# Substitutions in a minibinder against a bacterial transglycosylase

The binder covered a largely helical surface of a bacterial transglycosylase, where exposed hydrophobic side chains lay among arginines and a lysine, next to a loop carrying serine and histidine.

Target sequence: MRWKEKTWRVSRKVGIFLALVFFVSLPSRAHPSETYKNNSEYDRYFLKYSIRYFGSHFDWRYFKAQAIAESNLRPTVQSQDGAMGIMQILPGTFREITDKNPFIWSDPQQPRWNIAAGIYYNWVMWNEWQESMTVQDRLNFMFASYNAGKYTILKAQQLAAQMGLNPNSWDSISKVLLLVSGSAKETVAYVKKINRIWTTLQ

Starting minibinder, 83 residues: MRARRFDVTDSSFFDALTRFVKDDDESPEREALEDVIYDAILEADTIDELIERLRAAIASTDSPESREVLQQLLEAAEIQRRQ

A model of the two together, with the target as the first chain:
């Protein structure tokens, strides 16, 4: 463990200073979703890797909400398209991530490494979207591009601008996606589901 | 408790934690210390309980390096409590 004053110097790893803050002081009521809320088995991994890439001011529970939406926190889930584990990462994507992050072991069914890889991938998507967006818009763009791929979202942005809509607003982009993509309903529902689950984690 | 039991917007404790996390040490000693720290954060319902858990961790660690980190985090948590 590095515990010396040099831990406050610039790290060799990429750090994220653009931690965005969510006021989460309002208590949640008990909900029918309490079963997965009570599953805290992987919380330390969501916390650890959220801090590593997004900083300590970012609400790590957004990534837990995403994992619930993807797999209900089940490490062995595999989709028909071959997406694997808690964060539902495609094997090719996982390998690309581990090539760039040697500390992530190459077992995508291991919860720690699947979560680390998923949060790293969100960090890549997060950095595609402008800091001038509202926090909520940037989150929604991040989750949408995680699900649909960044180029689908970039295409929707371009079309929104051509139509005179705000290309940096999720409200605008989600409507444009519904016009241009056969998978748009899935992506819009995915973003909505994550935000709904996040509310229950409060 | 989780992060939402502390004001996660701007906190001496979370700033100190961010600096600690961004260090690129991946040793087994670092991982063991991280587990202690994250368990303290996740299990504490209040800032007072976090401080209590950090003090217990300091008392039980044999590593001078680990103790120094825990003491820095404890000081940051105590500063946050006073605010």
């Amino acid at each position: 463990m590095r515990w010396k004053e040099k831990t406050w110097r610039v790290s060799r790893k990429v750090g994220i200073f653009l931690a965005l803050v969510f006021f989460v002081s309002l208590p949640s009521r008990a909900h029918p979703s309490e079963t997965y809320k009570n599953n805290s088995e992987y919380d330390r991994y969501f916390l650890k890797y959220s801090i590593r890439y997004f900083g300590s001011h970012f609400d790590w529970r957004y990534f837990k909400a995403q994992a619930i939406a993807e797999s209900n926190l089940r490490p062995t889930v595999q989709s028909q398209d071959g997406a694997m584990g808690i964060m539902q990462i495609l094997p090719g994507t996982f390998r690309e991530i581990t090539d760039k992050n040697p500390f992530i072991w190459s077992d995508p069914q291991q919860p720690r490494w699947n979560i680390a890889a998923g949060i790293y991938y969100n960090w890549v998507m997060w950095n595609e979207w402008q800091e001038s967006m509202t926090v909520q818009d940037r989150l929604n763009f991040m989750f949408a591009s995680y699900n649909a791929g960044k180029y689908t979202i970039l295409k929707a942005q371009q079309l929104a601008a051509q139509m005179g809509l705000n290309p940096n607003s999720w409200d605008s982009i989600s409507k444009v996606l519904l016009l241009v993509s056969g998978s748009a309903k899935e992506t819009v529902a995915y973003v909505k589901k994550i935000n709904r689950i996040w509310t229950t984690l409060q | 408790m989780r992060a939402r039991r502390f004001d996660v917007t701007d906190s001496s404790f979370f700033d100190a934690l961010t600096r600690f996390v961004k260090d690129d040490d991946e040793s087994p000693e670092r991982e063991a210390l991280e587990d202690v720290i994250y368990d303290a954060i996740l299990e504490a319902d209040t800032i007072d309980e976090l401080i209590e858990r950090l003090r217990a961790a300091i008392a039980s660690t044999d590593s001078p390096e680990s103790r120094e980190v825990l003491q820095q985090l404890l000081e940051a948590a105590e500063i946050q409590r006073r605010q």

In the starting model, binder helix 2 lay against target I51, R52, S56 and H57. Helix 3 covered target L47 and paired its acidic side chains with target R44, K48 and R112. All structures and outcomes here came from computation, and none was measured in an experiment.

Each round modified the working design, meaning the best design up to that point. Residues belong to the binder unless assigned to the target.

## 1. R2Y/D15N/E29D

R2Y/D15N/E29D weakened predicted binding and was discarded. D15 in helix 2 had hydrogen-bonded to target H57, whereas R2 and E29 had no stable partners. The variant could not be placed reliably, so the cause remained unclear.

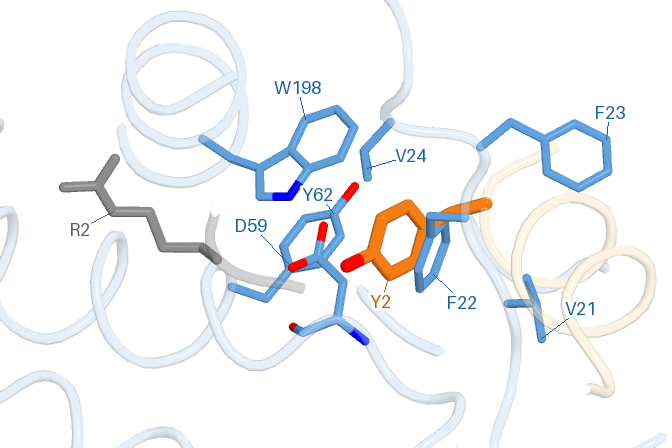
R2Y overlaid on the earlier pose near target F23, D59 and Y62, with the old side chain gray, the new one orange and target residues blue. In every panel, a dashed line is a polar contact in that particular model; the discussion ignores those that don't recur across predictions.

## 2. E31P

Predicted binding was much weaker with E31P, which was rejected. E31 in helix 3 had formed a salt bridge with target R112, and no dependable pose remained. Proline lacks both the charge and a backbone amide hydrogen, so it probably removed the pairing and disturbed the helix.

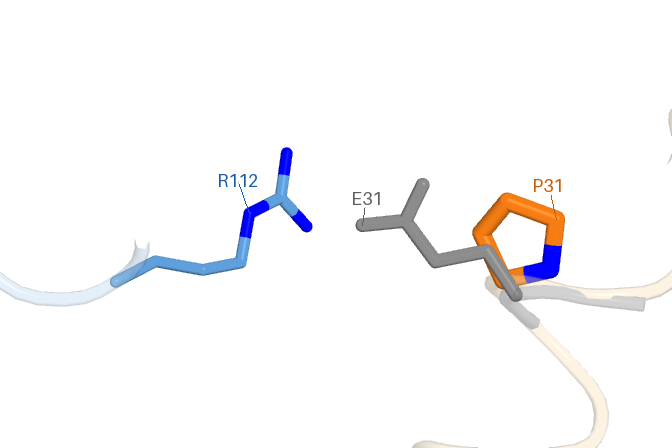
E31P overlaid on the earlier pose beside target R112.

## 3. R2Y

R2Y alone left predicted binding essentially unchanged and was not kept. The binder adopted a different pose, in which this previously unengaged helix 1 position grazed target W8. The loss in round 1 therefore probably involved D15N, E29D or the combination.

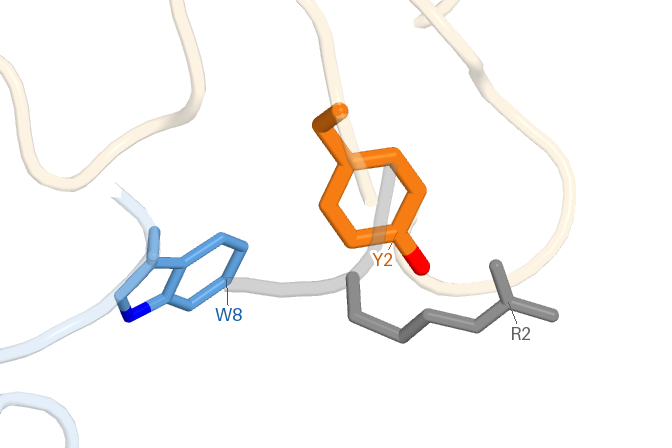
R2Y near target W8, with the old binder overlaid on the new pose.

## 4. R4G/D23N/Q72E

R4G/D23N/Q72E gave weaker predicted binding, so the starting design stayed. None of the original residues had touched the target consistently, and the new pose was uncertain, leaving contacts no help. Glycine may have loosened helix 1.

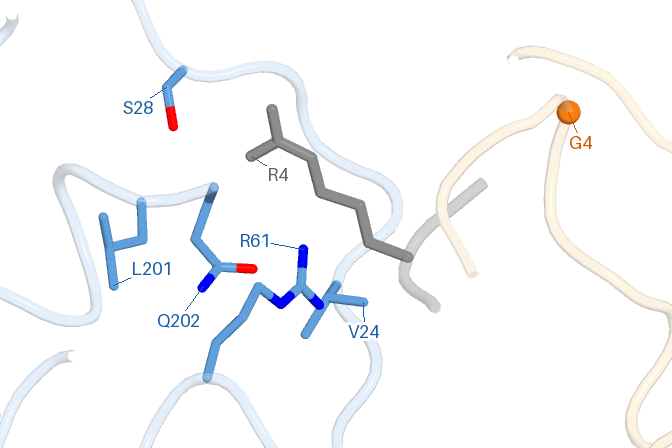
R4G overlaid on the earlier pose near target S28, R61 and Q202.

## 5. R2L/D7G/T9E

R2L/D7G/T9E strengthened predicted binding and became the working design. Unlike R2, L2 lightly touched target L47, I51 and S56. Loop position 7 remained unengaged, and E9 only brushed target H57, to which T9 had made a backbone hydrogen bond. As the pose shifted, M1 settled against target D59 and F14 against target H57. This added packing may have helped, although no substitution could be credited individually.

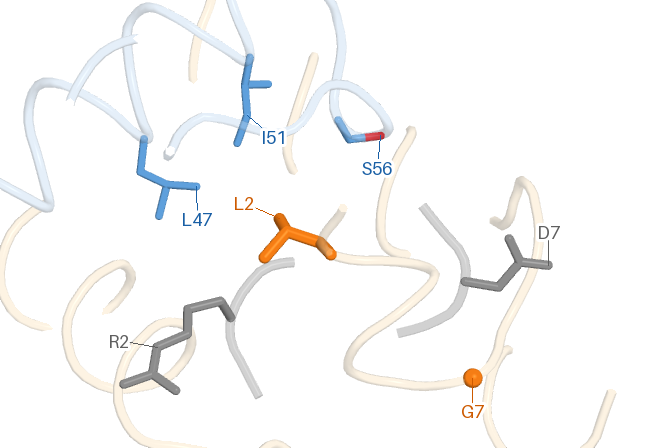
R2L and D7G with target L47, I51 and S56, the old binder overlaid on the new pose.

## 6. M1V/T18I/E26Y/Y38W

Predicted binding stayed about level with M1V/T18I/E26Y/Y38W, which was not adopted. V1 preserved the contacts with target H57 and D59, while I18 grazed only target I51. Y26 lay against target W105 and R112, and W38 extended the contacts of Y38 to target I51, but F14 lost target H57. Gains and losses may have cancelled.

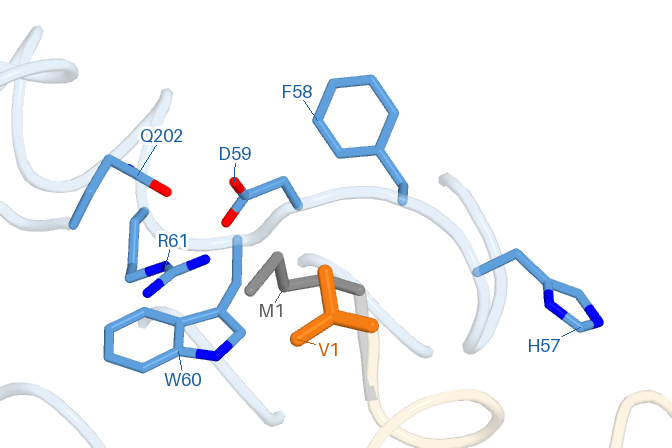
M1V with target H57, F58, D59 and W60.

## 7. D24E

With D24E, predicted binding became much stronger, and the substitution was carried forward. In the loop between helices 2 and 3, D24 had scarcely reached target R52. E24 rested against target F103, and K22 gained packing against target R52. The charge was unchanged, so glutamate's extra methylene or different backbone preferences probably let the loop sit more favorably.

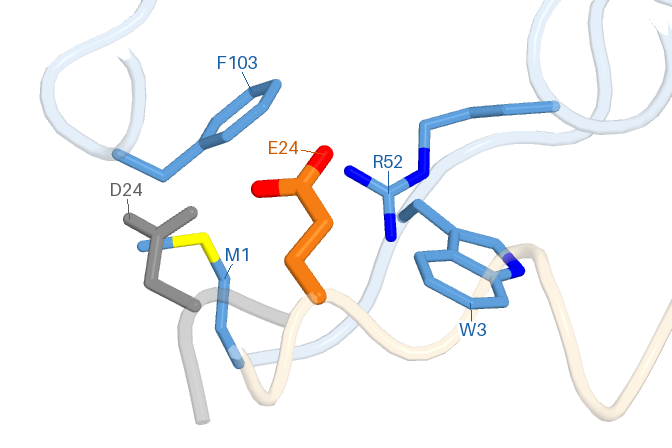
D24E with target W3, R52 and F103.

## 8. R5W/R30D/D35H/L42Y

R5W/R30D/D35H/L42Y greatly weakened predicted binding and was dropped. R5 had lain near the like-charged target R61, and R30 had no regular partner. In helix 3, D35 had paired with target R44, while L42 had nestled among target D43, R44, L47 and W60. Lost charge pairing and crowding by tyrosine were plausible causes, but there was no reliable pose to check.

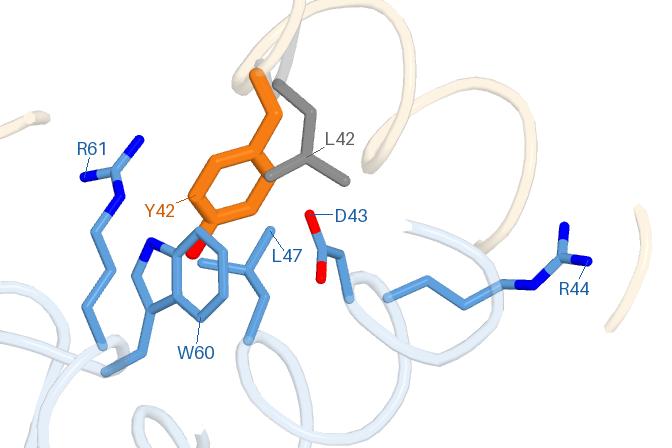
L42Y overlaid on the earlier pose among target D43, R44, L47 and W60.

## 9. M1F/D23S/E26R/I41F

Much weaker predicted binding followed M1F/D23S/E26R/I41F, and the working design stood. Loop residue E26 had formed salt bridges with target K48, R52 and R112, so arginine there was probably repelled. However, M1, D23 and I41 had contacted target D59, R52 and L47, respectively, and any of their replacements could have contributed. The variant's placement was uncertain.

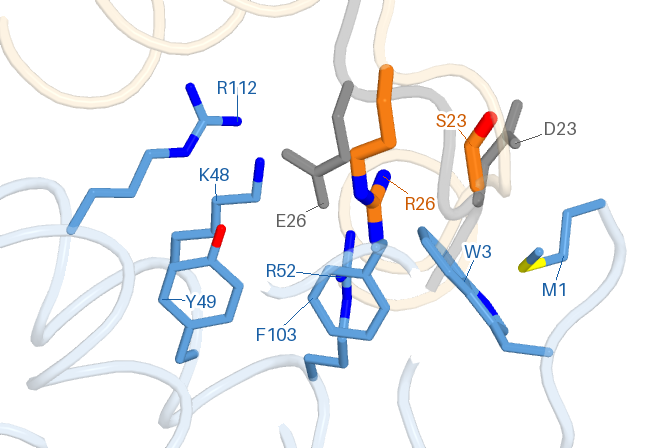
E26R and D23S overlaid on the earlier pose near target K48, R52, F103 and R112.

## 10. A3N/F14G/E24V

A3N/F14G/E24V made little difference to predicted binding and was set aside. Position 3 stayed off the interface. G14 kept the backbone hydrogen bond to target S56 but lost the ring's packing, and V24 gave up the contact with target F103. That contact alone thus seemed unlikely to explain round 7, where removing aspartate may have mattered more.

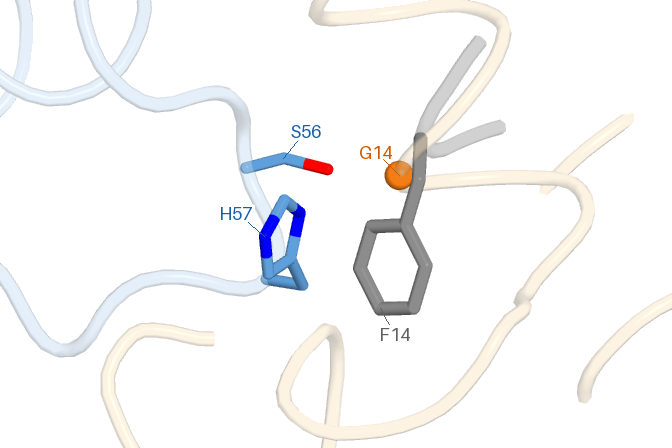
F14G beside target S56 and H57.

## 11. V8W/V21W/E34W/I41Y

Predicted binding weakened sharply with V8W/V21W/E34W/I41Y, which was rejected. V8 had been unengaged, but V21 had fitted against target K48, I51 and R52, E34 had paired with target K48, and I41 had covered target L47. No trustworthy pose emerged. Large aromatic rings may have overfilled this close interface while also removing a salt bridge.

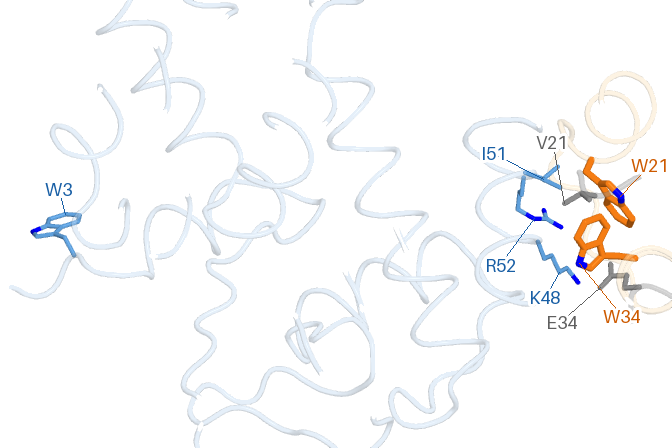
V21W and E34W with target W3, K48, I51 and R52.

## 12. K22M/E26M/Y38V

K22M/E26M/Y38V was predicted to bind more weakly and was not retained. In a shifted pose, position 22 moved from target R52 to target F54. M26 touched target R52 but could not make glutamate's salt bridges, while the smaller V38 kept tyrosine's partners, target R44, L47 and K48. New bonds from D15 to target H57 and from E31 to target K48 apparently did not compensate.

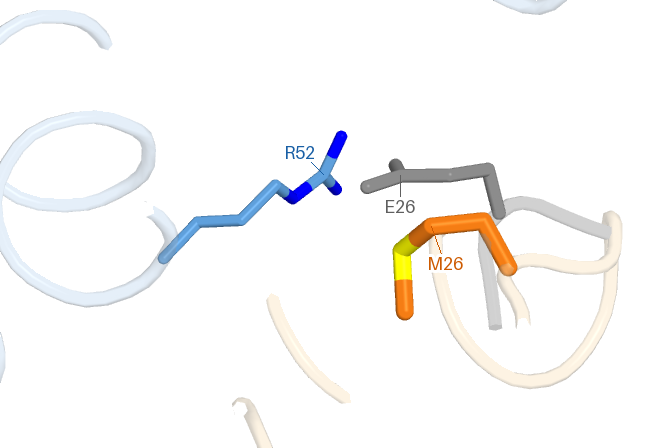
E26M near target R52, with the old binder overlaid on the new pose.

## 13. A3N/K22Q/E24V/Y38L

A3N/K22Q/E24V/Y38L produced stronger predicted binding and became the working design. Q22 kept lysine's packing against target R52 and added hydrogen bonds to the backbone of target I51 and R52, a role suited to its amide. Position 24 moved from target F103 to target R52, L38 retained tyrosine's partners, and N3 remained unengaged.

The pose shifted, bonding D15 to target H57 and D39 to target R44, while V21, E26 and E34 each lost a contact with target K48. The new polar bonds may have outweighed those losses, but no substitution was tested alone.

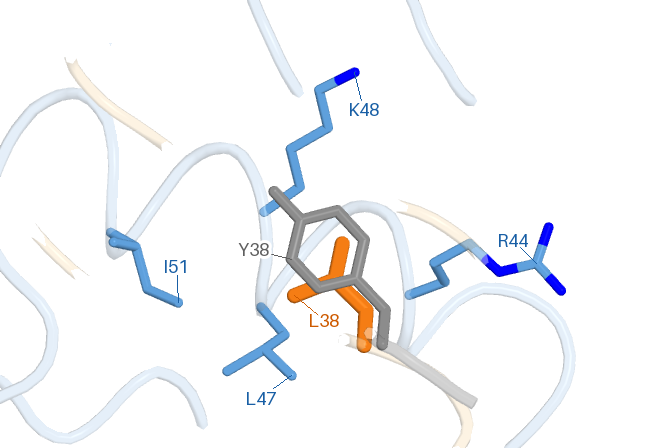
Y38L with target R44, L47, K48 and I51, the old binder overlaid on the new pose.

## 14. L17D/T18H/L38A

L17D/T18H/L38A made predicted binding far weaker and was discarded. In a different pose, D17 lost leucine's packing against target I51 and S56. H18 merely brushed target K100, whereas T18 had hydrogen-bonded to target S56, and A38 reached only target L47. Stripping hydrophobic cover from both helices and placing a charge near target I51 probably contributed.

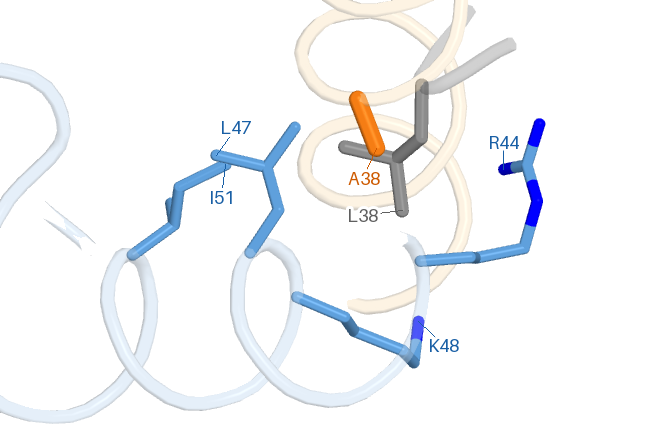
L38A with target R44, L47, K48 and I51.

## 15. L38V

Predicted binding was far weaker with L38V alone, so leucine stayed. Valine still touched target R44, L47 and K48, but the pose shifted. Q22 lost its hold on target I51 and R52, while E31 gained salt bridges to target K48 and R52. The shorter, β-branched side chain may have kept its partners only by repositioning the binder, and it may also have contributed to the loss in round 12.

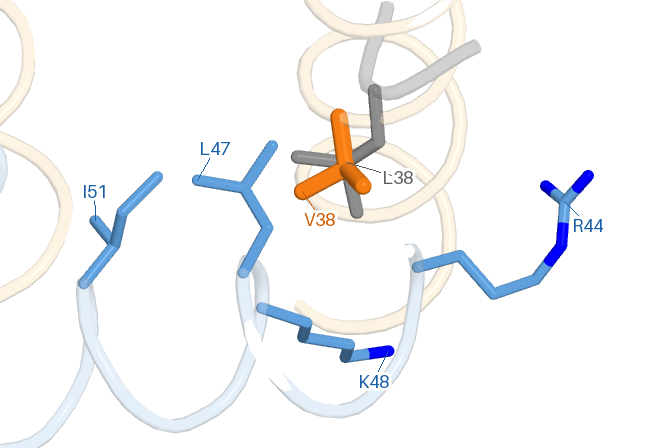
L38V with target R44, L47, K48 and I51.

## 16. F14Y

F14Y had no appreciable effect on predicted binding and was not adopted. Tyrosine kept the contacts with target S56 and H57 but lost target W3. As the pose shifted, L2 met target H57 and F58, and V24 met target F103. The added hydroxyl appeared to offer no net benefit.

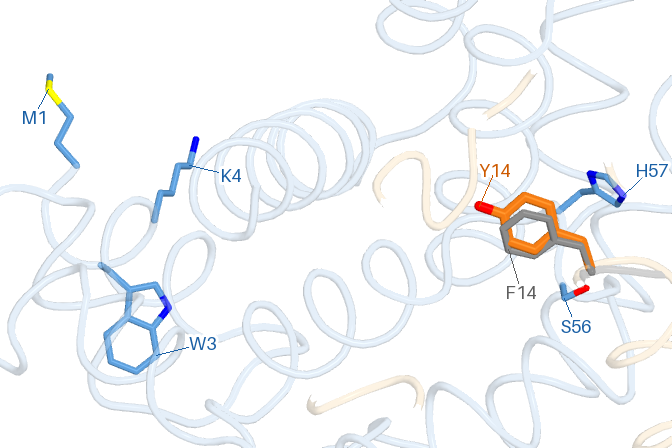
F14Y with target W3, S56 and H57.

## The resulting design and the target's preferences

The best design came from round 13 and carried R2L/A3N/D7G/T9E/K22Q/D24V/Y38L relative to the start. Its interface was confidently modelled, and its predicted binding was much stronger than that of the starting design.

Final sequence: MLNRRFGVEDSSFFDALTRFVQDVDESPEREALEDVILDAILEADTIDELIERLRAAIASTDSPESREVLQQLLEAAEIQRRQ

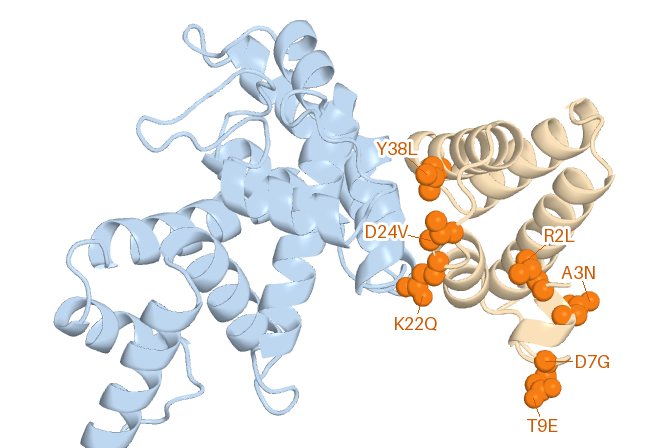
The final complex, with the target pale blue, the binder pale orange and side chains that differ from the start as orange spheres.

The predictions favored aliphatic side chains over target L47 and I51, supplied by L17, V21, L38, I41 and L42. Position 38 appeared to need reach: leucine, tyrosine and tryptophan were accommodated, whereas valine was costly. Around this core, acidic residues matched the target's positive charges: E26 with target R52 and R112, E31 with target R112, E34 with target K48, and D35 and D39 with target R44. On helix 2, the favored design used polar D15, T18 and Q22 to bond to target H57, target S56 and the backbone of target I51 and R52, respectively. Position 14 seemed permissive, and position 24 accepted glutamate or valine.

The predictions disfavored proline at 31, valine at 38 and aspartate at 24. Less certainly, because the substitutions came in groups, they also argued against a positive charge at 26, an acid at 17, removal of the acids at 34 and 35, and bulky aromatics at 21, 41 and 42.